Minibinder variants against a bacterial DUF4417 domain-containing protein

The target is a DUF4417 domain-containing protein from bacteria.

Target sequence: MMKDKHSGIDTTQNAVLLSKKDQEKQSFFRWDILENAEIVGSHHHPKLKAITEIPNVKRLVTLNNAPYEKNPEECGLCFYTKDPVIERIWNNRNKYIKLIQRFPLVIGLDYSILCNMYYPQQDYNCWRNYVMTYWLQQIHPTVVPNAGYGGIETLPWTLDGMPTDSWLAVTSQGCFSDYVLKHAFLNGLHELVRQKHPRGIIVYGLFPEEWKDKFPVPIIVYKSYAQDKWGGS

Starting minibinder sequence: MLKDLANEAAINVLSENESSDDPHVDVEVSGEVRDEDDGGKTGPYKVIFTKTPDSIEVEYELGDFRKKKKFR

The two are predicted to dock like this:
């Protein structure tokens, strides 16, 4: 249950209806997911659990491809795909519990936080990433948080619920086609490492091997679906 | 090299379209590939993405260079 009760509930005439109405609001806004969460920061994010050890997996598989994966026990599940696909979890999370649990490693949600989005959209998507990643951590023992950020200016609030001394994940998809985006990704990654002192970083997508020497932590790189299919044998 | 830069275009088109819920997708993207190491020279490219319920096909064209991948 959220600590901050909003003032929209009328307590005089609607004791029974408020209970039912309150339940519907709790479910609609996903506040039921947060009932036991520690809420932190000015953006009210649930604090995510630190993951100190991860299994060795061969590949990361996106949600839309996960049902067709023949060897899920060798893979990690990730959400580095289009927002409409991610929306399936937001709308009907319980349908996916068994699918999610087939994977020994799960990466947190990655709704878009684009530099050119309206601020309320960035804020809402970031909050949804936290809410649903917190939920993933309740149903699966090994959920590595995804440290999604827009530009470096968003990091003060996009990282406020991220654990220190944990494995964390990022994606570089779409960042290497443009010099500005490439260096924004790199600069954001430096700041992430400075603030959170991760045990290691999982990268989904392109990551130049020579960049690994720039960081004092292990970096494990997985090819994206598109990289694998376009360049695959 | 222009071929290396152009591969990112095909990767991007595939990334943008492979997860579509539409059982039939036909997308053609054209543009210019710029080689910063070769004086900023450019070359026209085309990416053709075709999705059916049974398959995905991506074709890349840059000058005489052609590459095509088909999978499910």
């Amino acid at each position: 249950m959220m600590k901050d009760k909003h003032s929209g509930i009328d307590t005089t005439q609607n004791a029974v209806l408020l209970s039912k109405k309150d339940q519907e609001k709790q479910s609609f806004f996903r506040w039921d997911i947060l009932e036991n969460a520690e809420i932190v920061g000015s953006h009210h994010h649930p604090k995510l659990k630190a993951i100190t050890e991860i299994p060795n997996v061969k590949r990361l598989v996106t949600l839309n491809n996960a049902p067709y994966e023949k060897n899920p026990e060798e893979c990690g599940l990730c959400f580095y795909t289009k927002d409409p696909v991610i929306e399936r979890i937001w709308n009907n999370r319980n349908k996916y519990i068994k699918l999610i649990q087939r994977f020994p490693l799960v990466i947190g949600l990655d709704y878009s936080i684009l530099c050119n989005m309206y601020y309320p959209q960035q804020d809402y998507n970031c909050w949804r990433n936290y809410v649903m990643t917190y939920w993933l951590q309740q149903i699966h023992p090994t959920v590595v948080p995804n440290a999604g950020y827009g530009g470096i200016e968003t990091l003060p609030w996009t990282l406020d619920g991220m654990p220190t001394d944990s494995w964390l994940a990022v994606t570089s998809q779409g960042c290497f086609s443009d010099y500005v985006l490439k260096h924004a990704f790199l600069n954001g990654l430096h700041e992430l490492v400075r603030q959170k002192h991760p045990r290691g970083i999982i990268v989904y997508g392109l990551f130049p091997e020579e960049w690994k020497d720039k960081f004092p932590v292990p970096i494990i790189v997985y090819k994206s679906y598109a990289q694998d299919k376009w360049g695959g044998s | 090299m222009l071929k290396d830069l152009a591969n990112e275009a095909a990767i991007n088109v595939l990334s943008e379209n492979e997860s579509s819920d539409d059982p039939h997708v036909d997308v053609e993207v054209s543009g210019e590939v710029r080689d910063e190491d070769d004086g900023g020279k450019t070359g026209p490219y085309k990416v053709i993405f075709t999705k059916t319920p049974d398959s995905i096909e991506v074709e890349y064209e840059l000058g005489d260079f052609r590459k095509k991948k088909k999978f499910r």

All structures and outcomes here are predictions from a model, and none has been checked by experiment.

1. The double replacement S15V+F71Q is far inferior by the score to the starting design, which remains the incumbent. Binder Ser15, on helix 1, only grazes target Lys82, Gln173 and Ala226, while binder Phe71, on strand 4, rests against target Tyr225 and Lys229. The variant cannot be placed reliably on the target. Trading an aromatic ring for a polar amide may cost useful packing, but this step does not separate the two replacements.

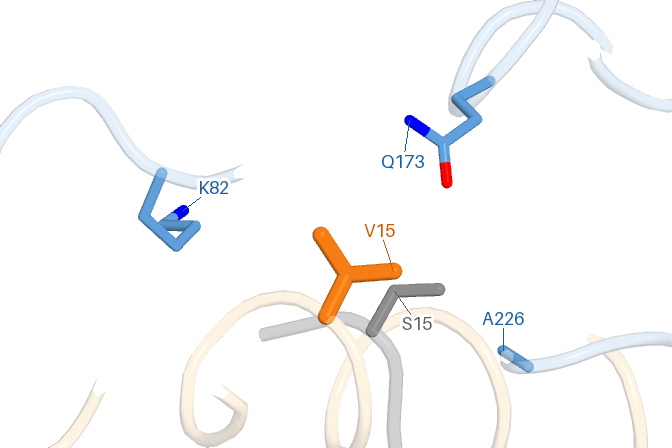
S15V is overlaid on the earlier design's pose, with the old side chain gray, the new one orange, and target Lys82, Gln173 and Ala226 blue. The close-ups each come from a single predicted structure, whose polar contacts are dashed; the discussion ignores those that don't recur across predictions.

2. With A10M, the modelled interface deteriorates sharply. In the incumbent, the methyl group of Ala10 on helix 1 lies against target Trp230. Methionine is also hydrophobic but much longer, so a lack of room is a plausible cause, although the variant has no dependable bound structure in which to check this.

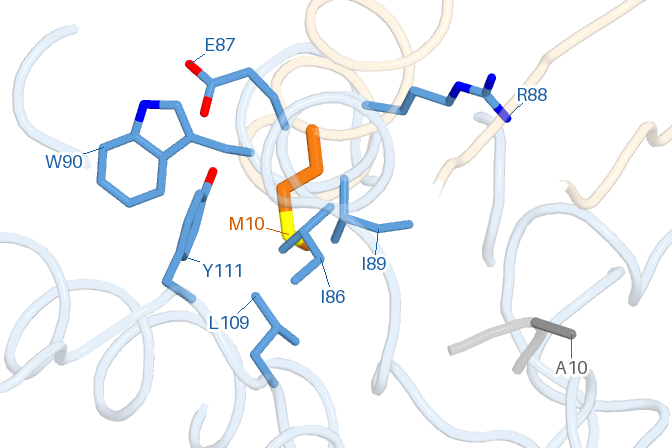
A10M is overlaid on the earlier design's pose, with target residues including Ile86, Arg88, Trp90 and Tyr111.

3. F71L is predicted to bind far worse than the incumbent, and its position on the target becomes uncertain. Leucine keeps this strand 4 site nonpolar, but lacks the broad, flat face that phenylalanine offers to target Tyr225 and Lys229. Hydrophobicity alone therefore seems insufficient here.

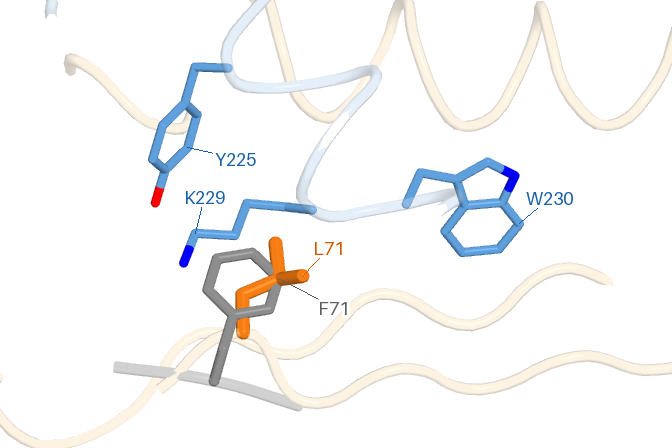
F71L is superimposed on the earlier design's pose beside target Tyr225, Lys229 and Trp230.

4. E8Y+Y60L is expected to enhance affinity greatly, and this variant becomes the incumbent. On binder helix 1, Glu8 hardly reaches target Phe176 and Ser177, whereas Tyr8 lies against both and against Leu206. An aromatic ring plausibly suits this largely nonpolar loop patch better than a carboxylate does. On strand 3, Leu60 contacts target Trp230, as Tyr60 does in the starting design. Elsewhere, binder Asn12 and Ser15 gain hydrogen bonds to target Ser177 and Gln173, respectively, and binder Glu36 meets target Tyr179. Packing is lost between binder Asn7 and target Trp230, and between binder Phe71 and target Tyr225. Tyr8 makes the more visible change, but the gain can be assigned only to the pair.

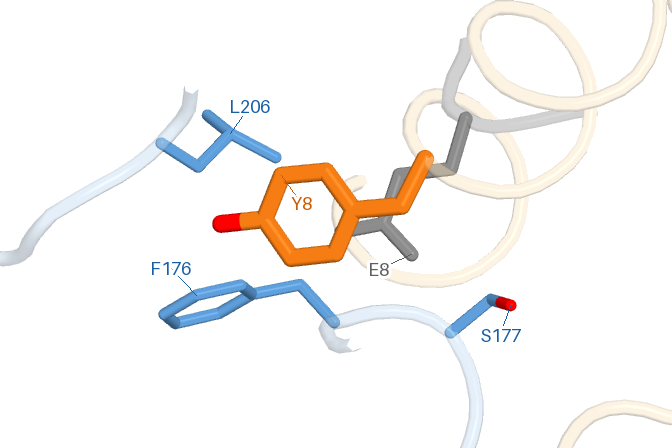
E8Y is shown with target Phe176, Ser177 and Leu206.

5. The modelled interaction gets much weaker with D21H, so the binder keeps Asp21. This loop residue forms a salt bridge with target Arg88, while histidine, mostly uncharged at neutral pH, finds no lasting partner. Binder Tyr8 also loses its packing against target Ser177. New contacts from binder Asn12 to target Gly174 and from binder Lys69 to the backbone of target Lys229 do not compensate, which suggests that the charge pair matters.

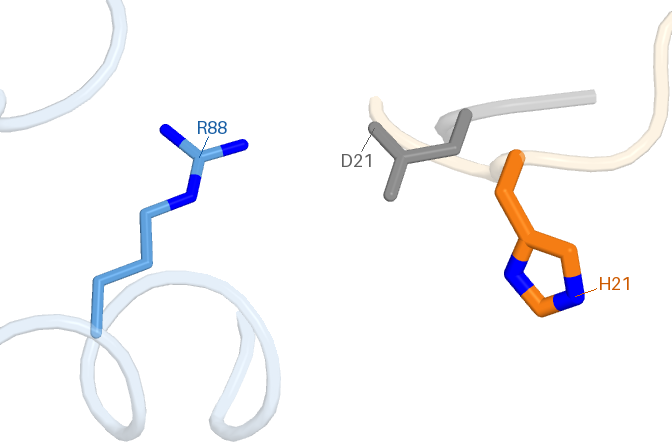
D21H is shown with target Arg88.

6. E18L is inferior to the incumbent by the score. Glu18, in a binder loop, leans on target Tyr225. Leucine keeps that contact and adds target Ala226, while binder Asn12 and Leu14 pick up target Gly174 and Trp230, respectively. These added contacts do not explain the decline. Glutamate hydrogen-bonds to target Asn64 in the starting design, so its polar tip may be useful, though that bond is not evident in the incumbent.

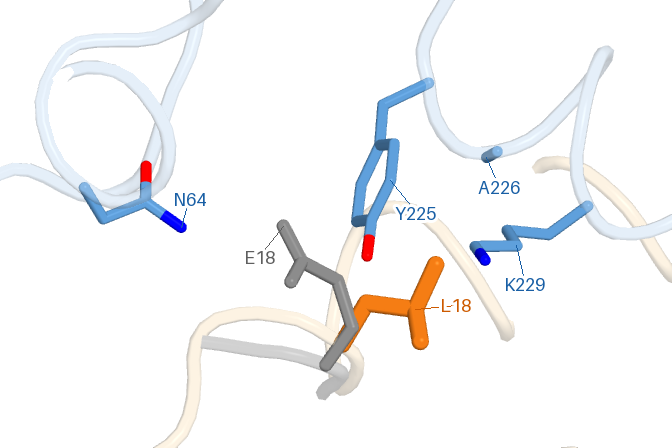
E18L appears among target Asn64, Tyr225, Ala226 and Lys229.

7. E18D is expected to reduce affinity substantially, and the incumbent stands. Aspartate preserves the negative charge and still touches target Tyr225, but the binder shifts on the target. Since aspartate is one methylene shorter, this result and the leucine result together suggest that the position needs both reach and polarity.

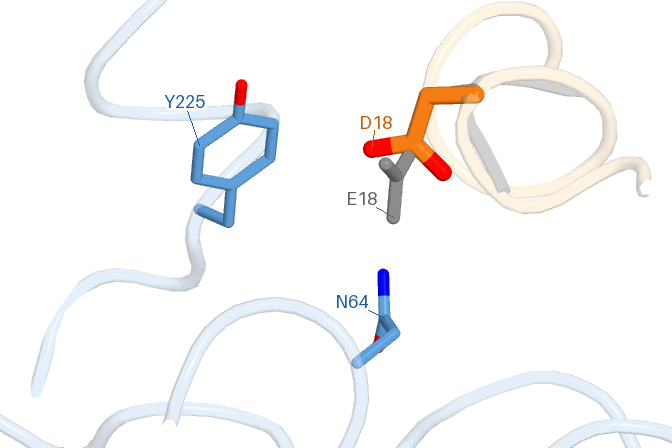
E18D is drawn with target Asn64 and Tyr225.

8. N7W makes the modelled interaction far weaker and is not retained. Binder Asn7, on helix 1, forms a hydrogen bond with target Trp230. A bulky indole cannot reproduce the small amide's geometry and may crowd the target's own tryptophan. This remains an inference, because no trustworthy arrangement of the complex emerges for the variant.

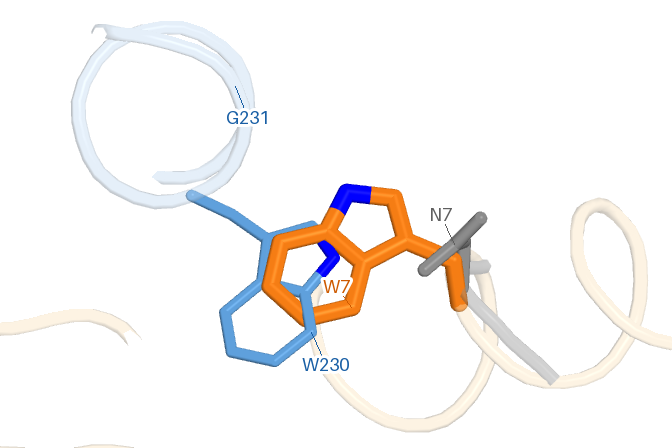
N7W is overlaid on the earlier design's pose near target Trp230 and Gly231.

9. With L5V, the modelled interface improves, and the replacement joins E8Y+Y60L in the incumbent. Binder Leu5, on helix 1, only brushes target Phe176 and Ser177, and Val5 brushes Ser177 alone. A shorter side chain may fit more easily at this edge of the interface, but such faint contacts give no clear explanation.

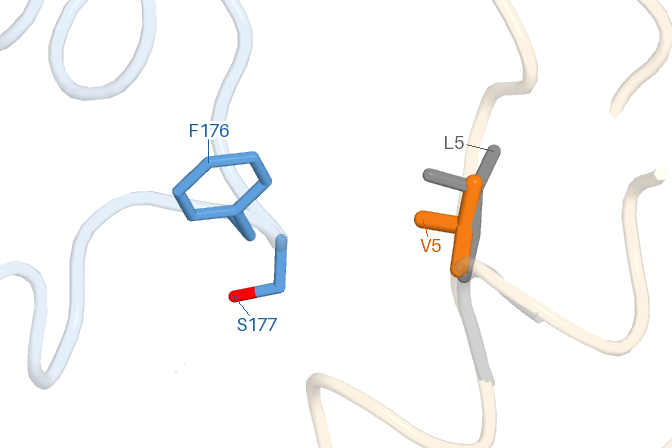
L5V is shown beside target Phe176 and Ser177.

10. S15E leaves predicted binding essentially unchanged, so the incumbent keeps Ser15. The serine, on helix 1, makes light contact with target Lys82, Gln173 and Ala226, while glutamate sits more fully against Gln173 and Ala226. The site appears to have room for a longer polar side chain without rewarding it.

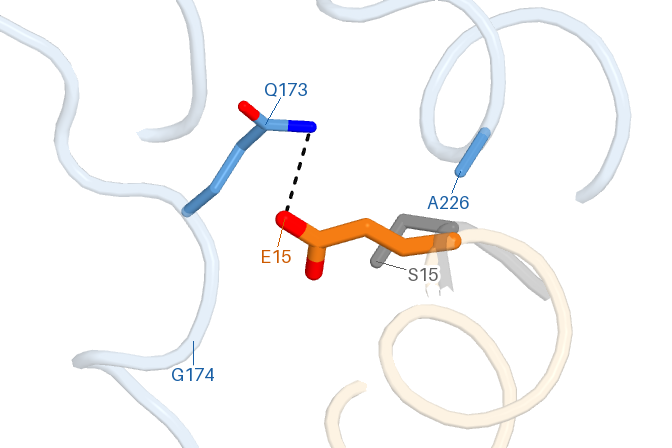
S15E appears with target Gln173, Gly174 and Ala226.

11. The E18M variant is predicted to bind worse and is set aside. In the current incumbent, Glu18 both hydrogen-bonds to target Asn64 and lies against Tyr225. Methionine spreads across target Tyr225, Ala226 and Lys229 but gives up the hydrogen bond. As with leucine, extra nonpolar contact seems a poor substitute for a carboxylate held at the appropriate distance.

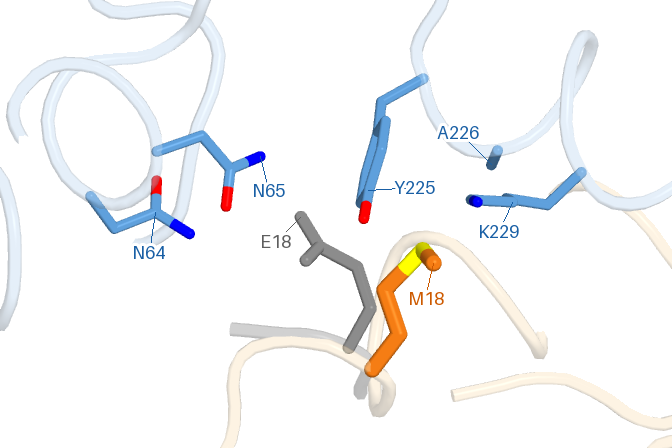
E18M is drawn with target Asn64, Asn65, Tyr225, Ala226 and Lys229.

12. V58E is inferior by the score, and by a wide margin. Binder Val58, on strand 3, is one of the nonpolar side chains surrounding target Trp230. Glutamate would bring a charge into that cluster, probably at a high cost in lost hydration. The model finds no convincing placement for the variant, and valine stays.

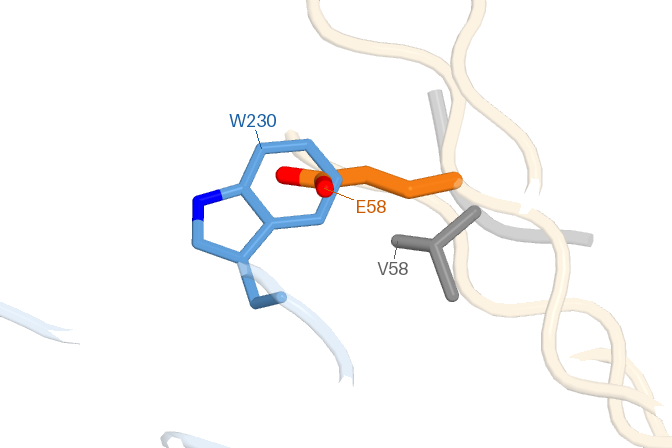
V58E is superimposed on the earlier design's pose beside target Trp230.

13. L14I strengthens the modelled interaction and is carried into the incumbent. On binder helix 1, Leu14 contacts target Ala226, whereas Ile14 reaches both Ala226 and Trp230. The two side chains have the same size and similar hydrophobicity, so the gain probably comes from shape, with branching nearer the backbone fitting the space beside the tryptophan more closely.

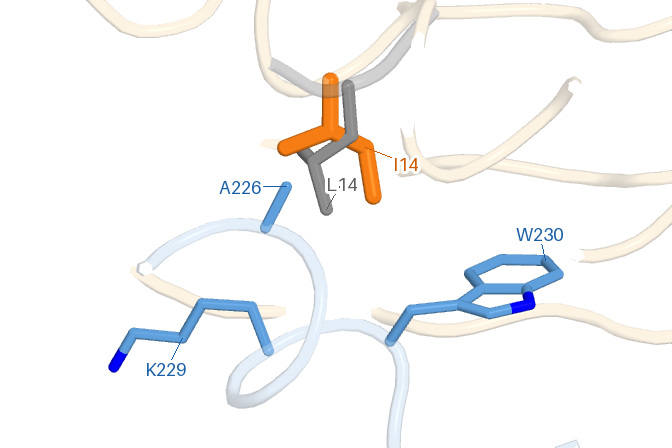
L14I is shown with target Ala226, Lys229 and Trp230.

14. For D37Y, a large reduction in affinity is expected, and the incumbent is unchanged. Asp37, in a binder loop, forms a salt bridge with target Lys182. Tyrosine removes the charge and adds bulk, and either could be responsible, since the variant's bound position is too uncertain to interpret. The parallel with D21H makes the lost charge pair a reasonable suspect.

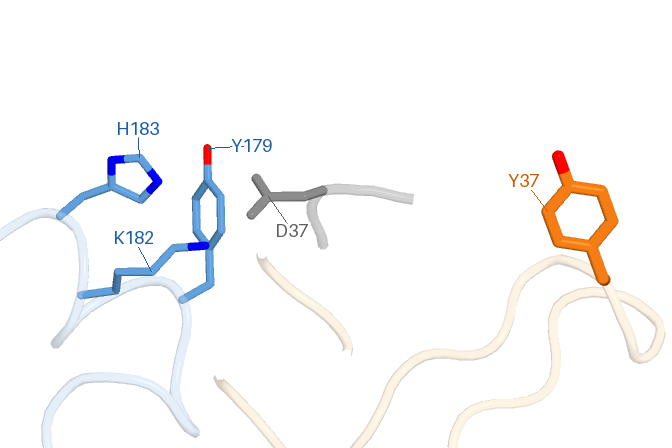
D37Y is overlaid on the earlier design's pose with target Tyr179, Lys182 and His183.

15. Under V58L+F71M, the modelled interface deteriorates, and neither replacement is kept. Binder Leu58 maintains valine's contact with target Trp230. Binder Met71 still touches target Lys229 but loses phenylalanine's contact with Tyr225. That loss fits the preference for a ring suggested by F71L, although the larger side chain at position 58 may also contribute.

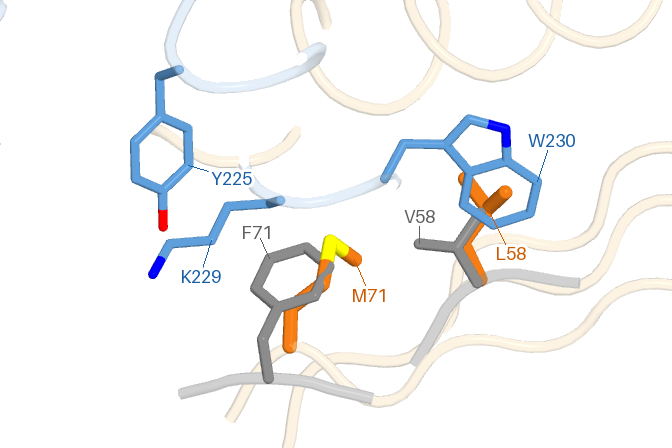
V58L+F71M is drawn with target Tyr225, Lys229 and Trp230.

The best design in the series is the incumbent from step 13. It carries L5V+E8Y+L14I+Y60L, has a confidently modelled interface, and is predicted to bind far better than the starting design.

Final sequence: MLKDVANYAAINVISENESSDDPHVDVEVSGEVRDEDDGGKTGPYKVIFTKTPDSIEVELELGDFRKKKKFR

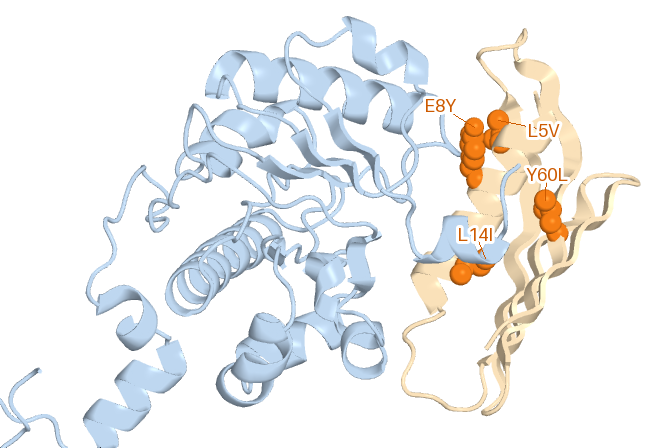
The whole final complex is shown with the target pale blue, the binder pale orange, and the side chains that differ from the start as orange spheres.

The predictions favor a binder that fits closely around target Trp230. Binder Ala10, Ile11 and Ile14 approach it from the helix, and Val58, Leu60, Lys67 and Lys69 from the strands, while Asn7 adds a hydrogen bond. The preferred side chains are a small amide at position 7, a very small residue at 10, isoleucine over leucine at 14, and a compact nonpolar residue at 58. Nearby, phenylalanine is favored at binder position 71, against target Tyr225 and Lys229. The roles of Ile11 and the two binder lysines rest on modelled contacts alone.

At the target patch formed by Phe176, Ser177 and Leu206, the favored design presents Tyr8, evaluated only together with Leu60, and has Val5 at the margin. Polar contacts complete the interface. Binder Glu18 reaches target Asn64, binder Asn12 and Ser15 hydrogen-bond to the target loop from Gln173 to Ser177, and position 15 also tolerates glutamate. Binder Glu16, Asp21 and Asp37 pair with target Lys82, Arg88 and Lys182, respectively, though no step varies Glu16.

The predictions argue against bulk at binder positions 7 and 10, a negative charge at 58, loss of the ring at 71, and removal of the acids at 21 and 37. They also disfavor a shorter or nonpolar side chain at 18, even when it touches more of the target.